A binder at this site on the Arthrobacter DUF4440 domain-containing protein faced a mixed surface: a helix rich in charged and polar groups, beside strands bearing hydrophobic side chains. Covering hydrophobic surface is generally favorable, but each polar group stripped of water needs a new partner.

Target: MGNTASTVHFHDQYLAAWNQAMATGDSTPIEACLASGYHGWLGSSADAAEPFDGEGARKGFRDTVQALQGSTVHAGFRTVAPRGREEAVVFYEMTYRNKGEITARALLMESWRLEDSRWLLCRDVTEVNVGQPGV

Starting antibody Fv: VH: QVQLVQSGAEVKKPGASVKVSCKASGYSLTGWLMHWVRQAPGQGLEWVGWILKALNSPFYAQKFRGRVTMTRDTSISTAYMELSRLRSDDTAVYYCARLYGSEYDGDDDYWGRGTLVTVSS VL: QAVLTQPPSVSGAPGQRVTISCTGSSSNIGGGKPVHWYQQLPGTAPKLLIYGNNKRPSGVPDRFSGSKSGTSASLAITGLQAEDEADYYCQSRDSSEKVYVFGGGTQLTVL

Backbone model:
């Protein structure tokens, strides 16, 4: 049974999985959060969003955490919106930081579902190379 | 089947620039990290840099910083490498590649067939 | 500066065993980074031969094997055949700049 506190907790765990993977270069903790039917989109600027499936995401996470090993990720302006007891949508800005300096920024929308007592990521949309808000 | 199709051979004079393209087909296997590797005639492989698709963010070997720019155009599944202020010792075959970077990855590596860039006065 | 050192050449007769060494440092091979081996036949792009120190992609014969110990790795080829005549490169990552590094290459001649 999911609730609001449980919903916020799972997303903190997801961000911790990213930071663990960034520290080690091993994307396994992130991959463990993906639902079997996961798919997503990656867009930037005026380009058409590029779709990918779970296999594509696993490869992308591996490439990212290895390339950026030693960096950290941080979520800002995060809203965790429950959709009943077994689903949630999360909106946030992710910043990638190296030695405290922001090196990249992305906007995220994620769909999450509770499956077999585990929250799993079902879909996401990522818009990369976004600027600082208000400028 | 994933294929990396590179642009054709180029002849340039010292001081010019060259832009090599690499088009990926087999979209479900398009890598998130695209590498560029060069090989001068009779020499070994030299890593030039990578571009990380997820952040549209390149990283270059120190030797090439300031002269190389790596970009991508996702609408046509194409990566680019531009090398400026060419010198005769930049003569090489330039490969785009998805290198095997982790023992977790069970996929084969993919290499383009290479683009010969000849820099001669 | 990350460097992977290979002998410039090795040779062997058909049927013999040869080994190719790849020596790195604590910031790459000695720091737990995997070693990959590539074969480059004349006039072609390199092709993955061994990954993750000792694993073979589908289609690579079991007479090719890899190993790693300390700061060094080794590629062994048994039952040497004429078609094994090629250049061989080791490759790893270096943690000190997040770079990818190739060895200088080894030319294998089959006598």
């Amino acid at each position: 049974m999911g609730n609001t506190a449980s919903t916020v907790h799972f997303h903190d765990q997801y961000l911790a999985a990213w930071n663990q993977a960034m520290a080690t270069g091993d994307s396994t903790p992130i991959e463990a959060c993906l639902a079997s039917g996961y798919h997503g989109w990656l867009g930037s600027s005026a380009d058409a969003a590029e779709p990918f499936d779970g296999e594509g995401a696993r490869k992308g996470f591996r490439d990212t955490v290895q390339a950026l090993q030693g960096s950290t990720v941080h979520a800002g302006f995060r809203t965790v919106a429950p959709r009943g007891r077994e689903e949630a949508v999360v909106f946030y800005e992710m910043t990638y930081r190296n030695k405290g300096e922001i090196t990249a920024r992305a906007l995220l929308m994620e769909s999450w579902r509770l499956e077999d007592s585990r929250w799993l990521l079902c879909r996401d949309v990522t818009e990369v190379n976004v600027g600082q808000p208000g400028v | 089947q994933v294929q990396l199709v590179q642009s054709g051979a180029e002849v340039k004079k010292p001081g010019a620039s060259v832009k090599v393209s690499c088009k990926a087909s087999g979209y479900s296997l398009t890598g998130w990290l695209m590498h560029w590797v060069r090989q001068a005639p009779g020499q070994g492989l030299e890593w030039v840099g990578w571009i990380l698709k997820a952040l549209n963010s390149p990283f270059y070997a120190q030797k090439f910083r300031g002269r190389v720019t790596m970009t991508r155009d996702t609408s046509i599944s194409t990566a680019y490498m531009e090398l400026s202020r060419l010198r005769s010792d930049d003569t090489a075959v330039y490969y785009c590649a998805r290198l095997y970077g982790s023992e977790y990855d069970g996929d084969d590596d993919y290499w383009g067939r290479g683009t010969l860039v000849t820099v001669s006065s | 500066q990350a460097v992977l050192t290979q002998p410039p050449s090795v040779s062997g007769a058909p049927g013999q065993r040869v080994t190719i060494s790849c020596t790195g440092s604590s910031s790459n091979i000695g720091g737990g980074k995997p070693v990959h081996w590539y074969q480059q036949l004349p006039g072609t792009a390199p092709k993955l031969l061994i990954y993750g120190n000792n694993k073979r992609p589908s289609g690579v014969p079991d007479r090719f094997s890899g190993s790693k110990s300390g700061t060094s790795a080794s590629l062994a080829i048994t039952g040497l055949q004429a078609e094994d005549e090629a250049d061989y490169y080791c490759q790893s990552r270096d943690s000190s700049e997040k770079v990818y590094v190739f060895g200088g290459g080894t030319q294998l001649t089959v006598l």

All structures and outcomes here were predicted by a model, and none was verified by experiment. Numbering runs sequentially along each chain. Binder residues carry VH or VL, and unprefixed residues belong to the target.

Round 1 tested VH G101N, at a CDR-H3 glycine that grazed Q66. The variant was predicted to bind more strongly than the start and became the incumbent. The asparagine hydrogen-bonded to D63 and Q66, probably helping because an amide can both donate and accept hydrogen bonds.

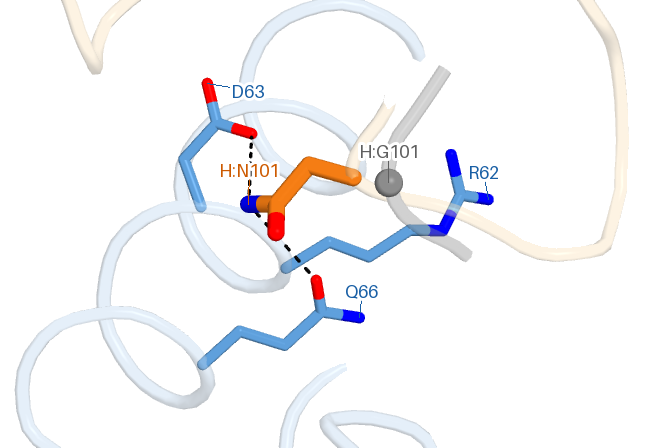
VH G101N, with the old residue in gray, the new in orange, and target R62, D63 and Q66 in blue. The close-ups each come from a single predicted structure, whose polar contacts are dashed; only those that persist from model to model count as bonds in the text.

Round 2, VH N101S/S102V, replaced that hydrogen-bonding asparagine and a serine that brushed R62 and Q66. The binder ended up binding worse in the model, and the incumbent stood. Valine packed against R62, but VH S101 hardly reached D63 or Q66, suggesting that serine was too short.

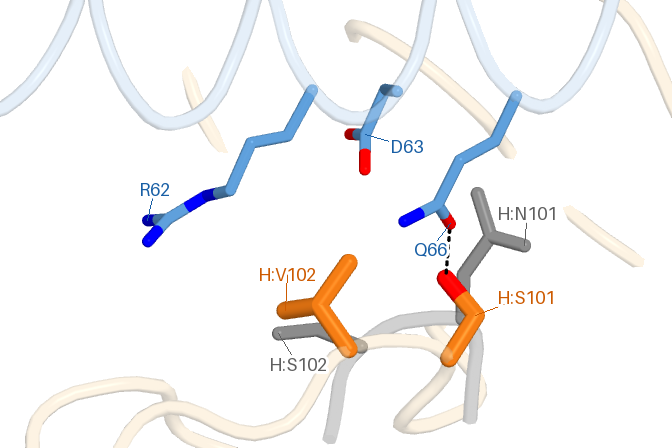
VH N101S/S102V with R62, D63 and Q66.

Round 3 made VL K33Q in CDR-L1, where the incumbent's lysine had no stable contact. Modelled with the target, the variant seemed a stronger binder and was kept. Glutamine hydrogen-bonded to Q69, while VL R93 gained packing and a backbone hydrogen bond there. Removing a nearby positive charge may have helped that arginine settle.

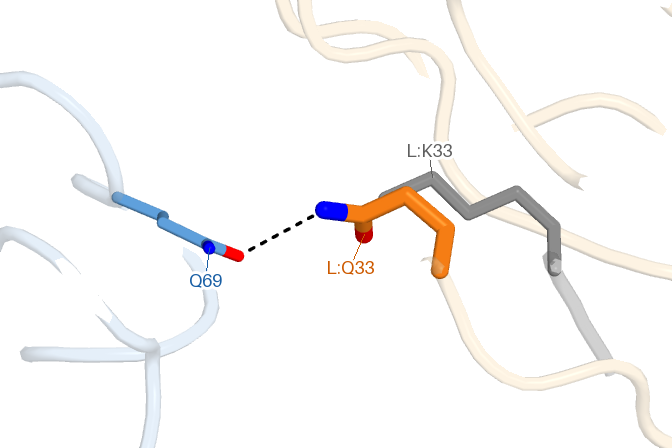
VL K33Q with Q69.

Round 4 tried VL R93T/K98T in CDR-L3. The arginine had hydrogen-bonded to the backbone of Q66, A67 and Q69, while the lysine lay against G70 and bonded to N98. Binding was expected to fall sharply, and the pair was dropped. The variant could not be placed reliably. Threonines probably lacked the reach, though neither mutation was tested alone.

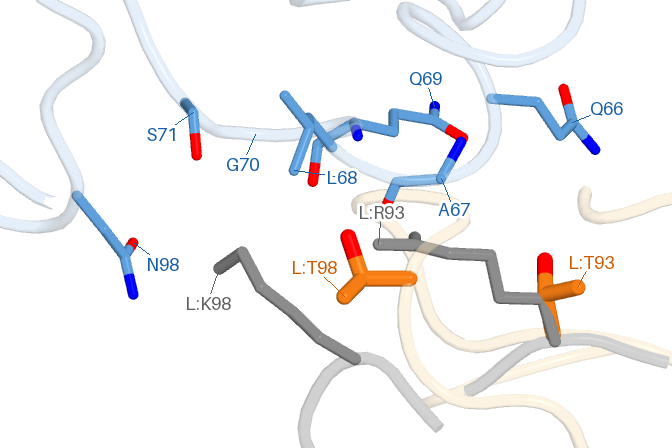
VL R93T/K98T laid onto the incumbent's pose, with Q66 through S71 and N98.

Round 5 introduced VH A54S/P58T in CDR-H2. The alanine had lightly touched L42, T64 and V128, and the proline had no regular partner. The variant was predicted to bind more strongly than the incumbent and replaced it. Serine hydrogen-bonded to T64, while VH T58 made no lasting contact. The new bond was a plausible cause, but removing proline could also have relaxed the loop.

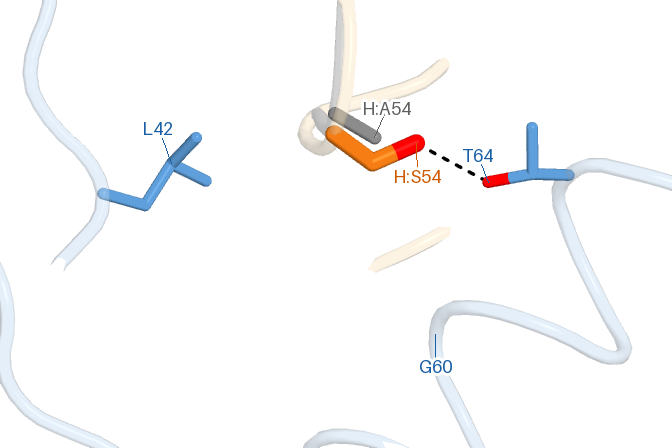
VH A54S with L42, G60 and T64.

Round 6, VH L52W/Y104T, changed a CDR-H2 leucine nestled against D63, T64 and L68, and a CDR-H3 tyrosine that skimmed R62. Predicted binding ended up far worse, and both mutations were discarded. No dependable pose emerged, so crowding of the helix by tryptophan remained a conjecture.

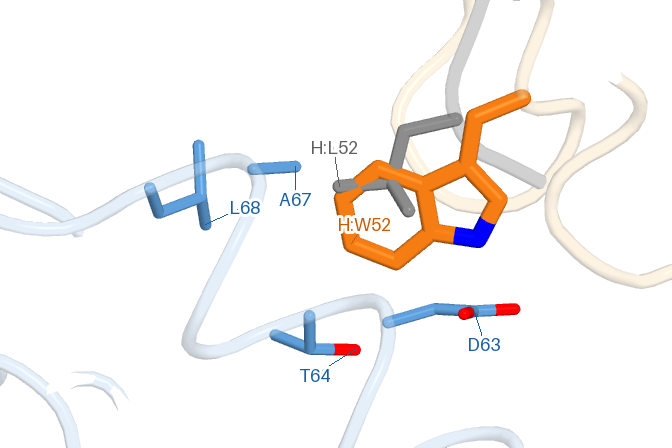
VH L52W with D63, T64, A67 and L68.

Round 7 paired VH Y104F, at that same tyrosine, with VL R93E, at the arginine holding the A67 and Q69 backbone. The modelled variant appeared a much weaker binder and was rejected. Phenylalanine packed against R62, but glutamate found no partner, and the contacts of VL Q33 with Q69 and VL K98 with N98 suffered. The likely fault was that a carboxylate cannot donate hydrogen bonds to backbone carbonyls.

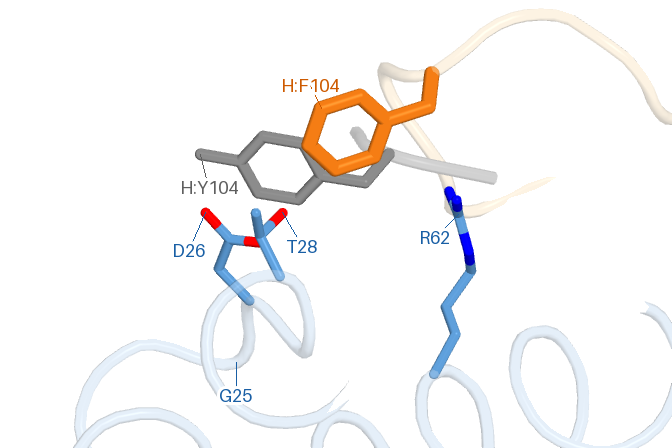
VH Y104F with G25, D26, T28 and R62.

Round 8, VH K53A, shortened a CDR-H2 lysine that rested on L42 and formed a salt bridge with E50. Binding was expected to decrease, so the lysine stayed. Alanine kept neither contact, and although VH T30 reached L42, VH W32 lost packing against L42, G60 and D63. The lysine apparently supplied both a charge and a hydrocarbon stem, and supported nearby packing.

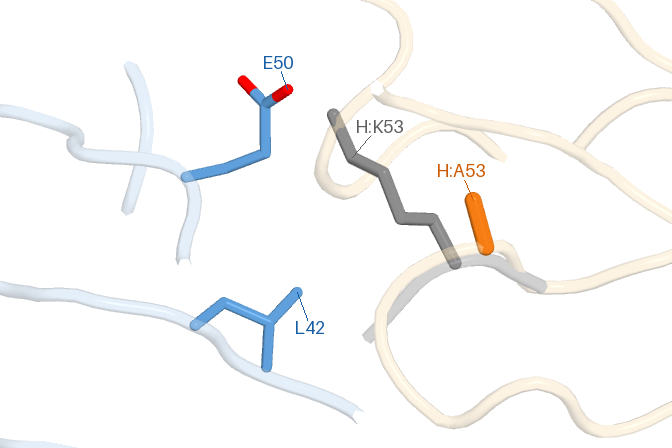
VH K53A with L42 and E50.

Round 9 combined VH L55F with VL K98V. The CDR-H2 leucine had touched Y96 and A104, and the lysine had bonded to N98. The variant was computed to bind far less strongly than the incumbent and was set aside. Phenylalanine added contacts with T64, L68, A106 and V128, but valine lost N98, and VL R93 exchanged its backbone bonds for one to the Q69 side chain. Either aromatic crowding or the disturbed VL network could have outweighed the extra packing.

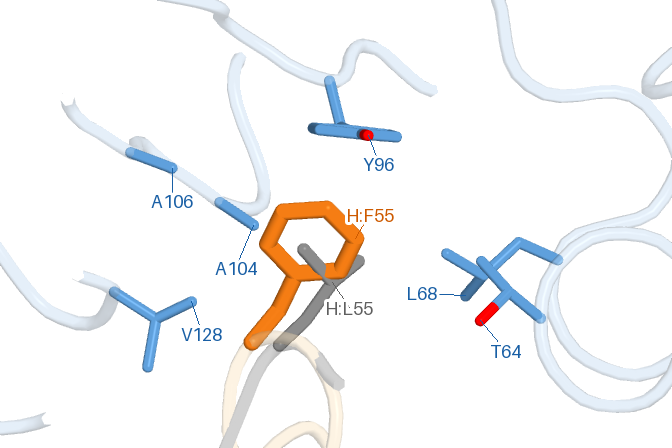
VH L55F with T64, L68, Y96, A104, A106 and V128.

Round 10 joined VH L29I/S54D to VL R93T. The CDR-H1 leucine had grazed K59, the serine had bonded to T64, and the arginine had held the A67 and Q69 backbone. Modelled binding ended up much worse, and nothing was kept. Without a trustworthy pose the cause was uncertain, though losing arginine's donors and burying a carboxylate were both plausible.

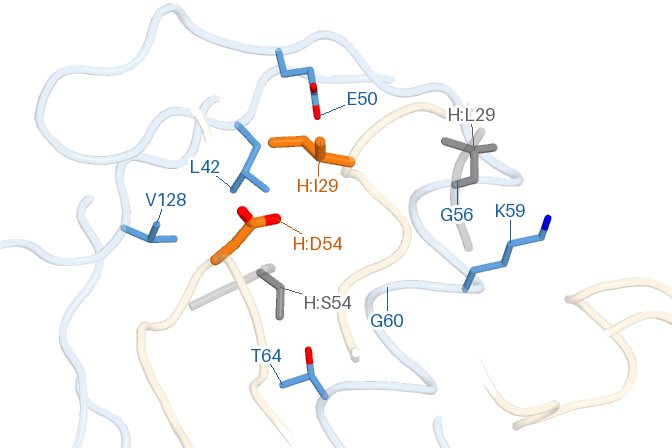
VH L29I/S54D with target residues including L42, E50, K59 and T64.

Round 11 tested VH L55V/Y100P with VL P57R. The leucine had packed against Y96 and A104, whereas the CDR-H3 tyrosine and CDR-L2 proline had no persistent contacts. In the modelled complex the variant seemed a stronger binder, and it became the incumbent. Valine kept both contacts and added L68, VH N56 met V128, and the VH P100 backbone hydrogen-bonded to Q66. VL R57 had no stable partner. A snugger CDR-H2 or a stiffer CDR-H3 may have helped, but the credit could not be divided.

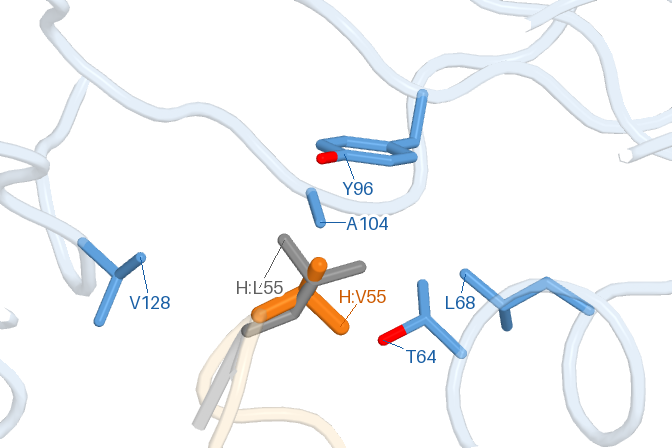
VH L55V with T64, L68, Y96, A104 and V128.

Round 12, VH D105Y/D108I, replaced two CDR-H3 aspartates, the first salt-bridged to R62 and the second just touching K59. Binding was expected to drop steeply, and the incumbent remained. Tyrosine lay against R62 and bonded to E31, while isoleucine had no steady partner. The pose shifted: VH Y27 gained a bond to D53, but VH W32 lost its hold on G56, K59 and D63. Negative charge probably helped align the binder on this basic stretch of helix.

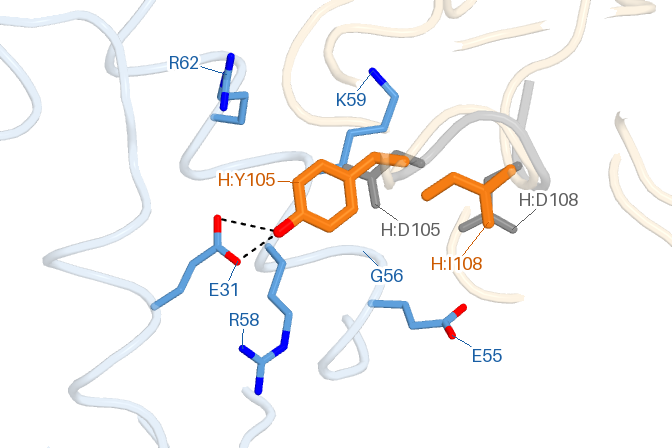
VH D105Y/D108I, with the old binder laid onto the new pose, near E31, E55, G56, R58, K59 and R62.

Round 13 made VL K98Q, at the lysine contacting G70 and N98. The variant was predicted to bind about as strongly as the incumbent, which was retained. Glutamine hydrogen-bonded to N98 and the Q69 backbone, suggesting that a long polar side chain sufficed without a charge.

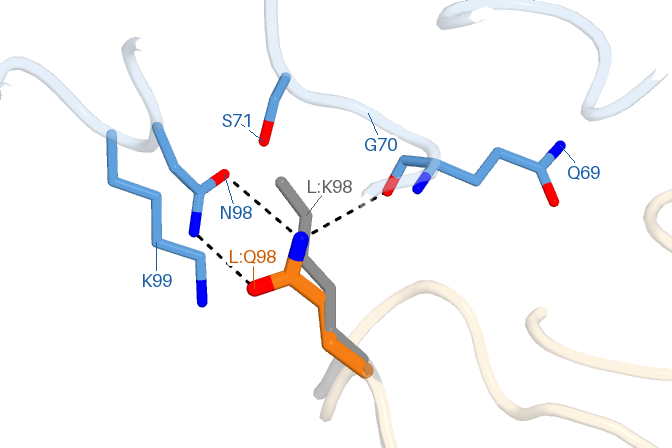
VL K98Q with Q69, G70, S71, N98 and K99.

Round 14, VH L52V, altered the leucine lying against D63, T64 and L68. Computed binding ended up far worse, and leucine stayed. Valine only brushed T64 and A67. Although VH T74 gained contact with D47, hydrogen bonds from VH W32, VH P100 and VL Q33 disappeared. Leucine's reach seemed to seat the helix for several loops at once.

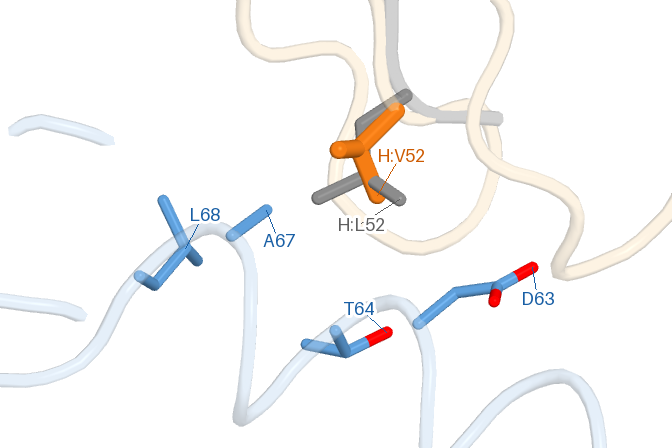
VH L52V with D63, T64, A67 and L68.

The best design overall was that of round 11, carrying VH A54S/L55V/P58T/Y100P/G101N and VL K33Q/P57R. It was predicted to bind far better than the start, with a confidently modelled interface.

Final design: VH: QVQLVQSGAEVKKPGASVKVSCKASGYSLTGWLMHWVRQAPGQGLEWVGWILKSVNSTFYAQKFRGRVTMTRDTSISTAYMELSRLRSDDTAVYYCARLPNSEYDGDDDYWGRGTLVTVSS VL: QAVLTQPPSVSGAPGQRVTISCTGSSSNIGGGQPVHWYQQLPGTAPKLLIYGNNKRRSGVPDRFSGSKSGTSASLAITGLQAEDEADYYCQSRDSSEKVYVFGGGTQLTVL

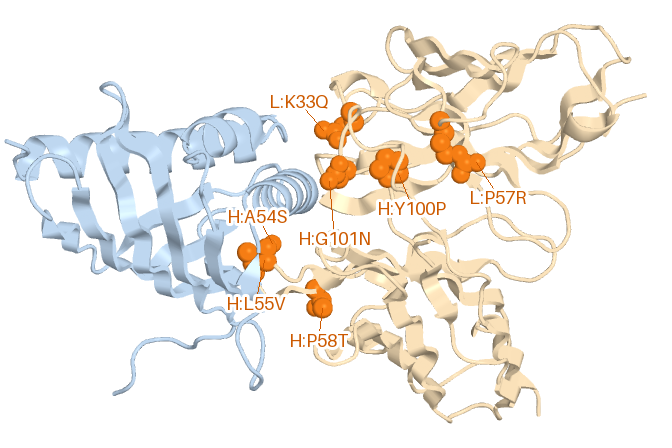
The final complex, with the target pale blue, the binder pale orange, and side chains that differ from the start as orange spheres.

The predictions favored a close hydrophobic fit along the target helix, built from VH W32, VH L33, VH W50 and leucine at VH 52, with a modest aliphatic side chain at VH 55. Around it they favored matched charges: VH K53 with E50, VH R98 with D63, and VH D105 with R62. Preferred polar groups were arginine at VL 93 for the backbone at the helix end, a long donor at VL 98, a small hydroxyl at VH 54, and amides at VL 33 and VH 101, although the VH N101 bonds did not persist in the final model. The predictions argued against shortening VH 52 or VH 53. On the less certain evidence of combined mutations, they also disfavored aromatics at VH 52 or VH 55, replacing VL R93, and removing the aspartates at VH 105 and VH 108.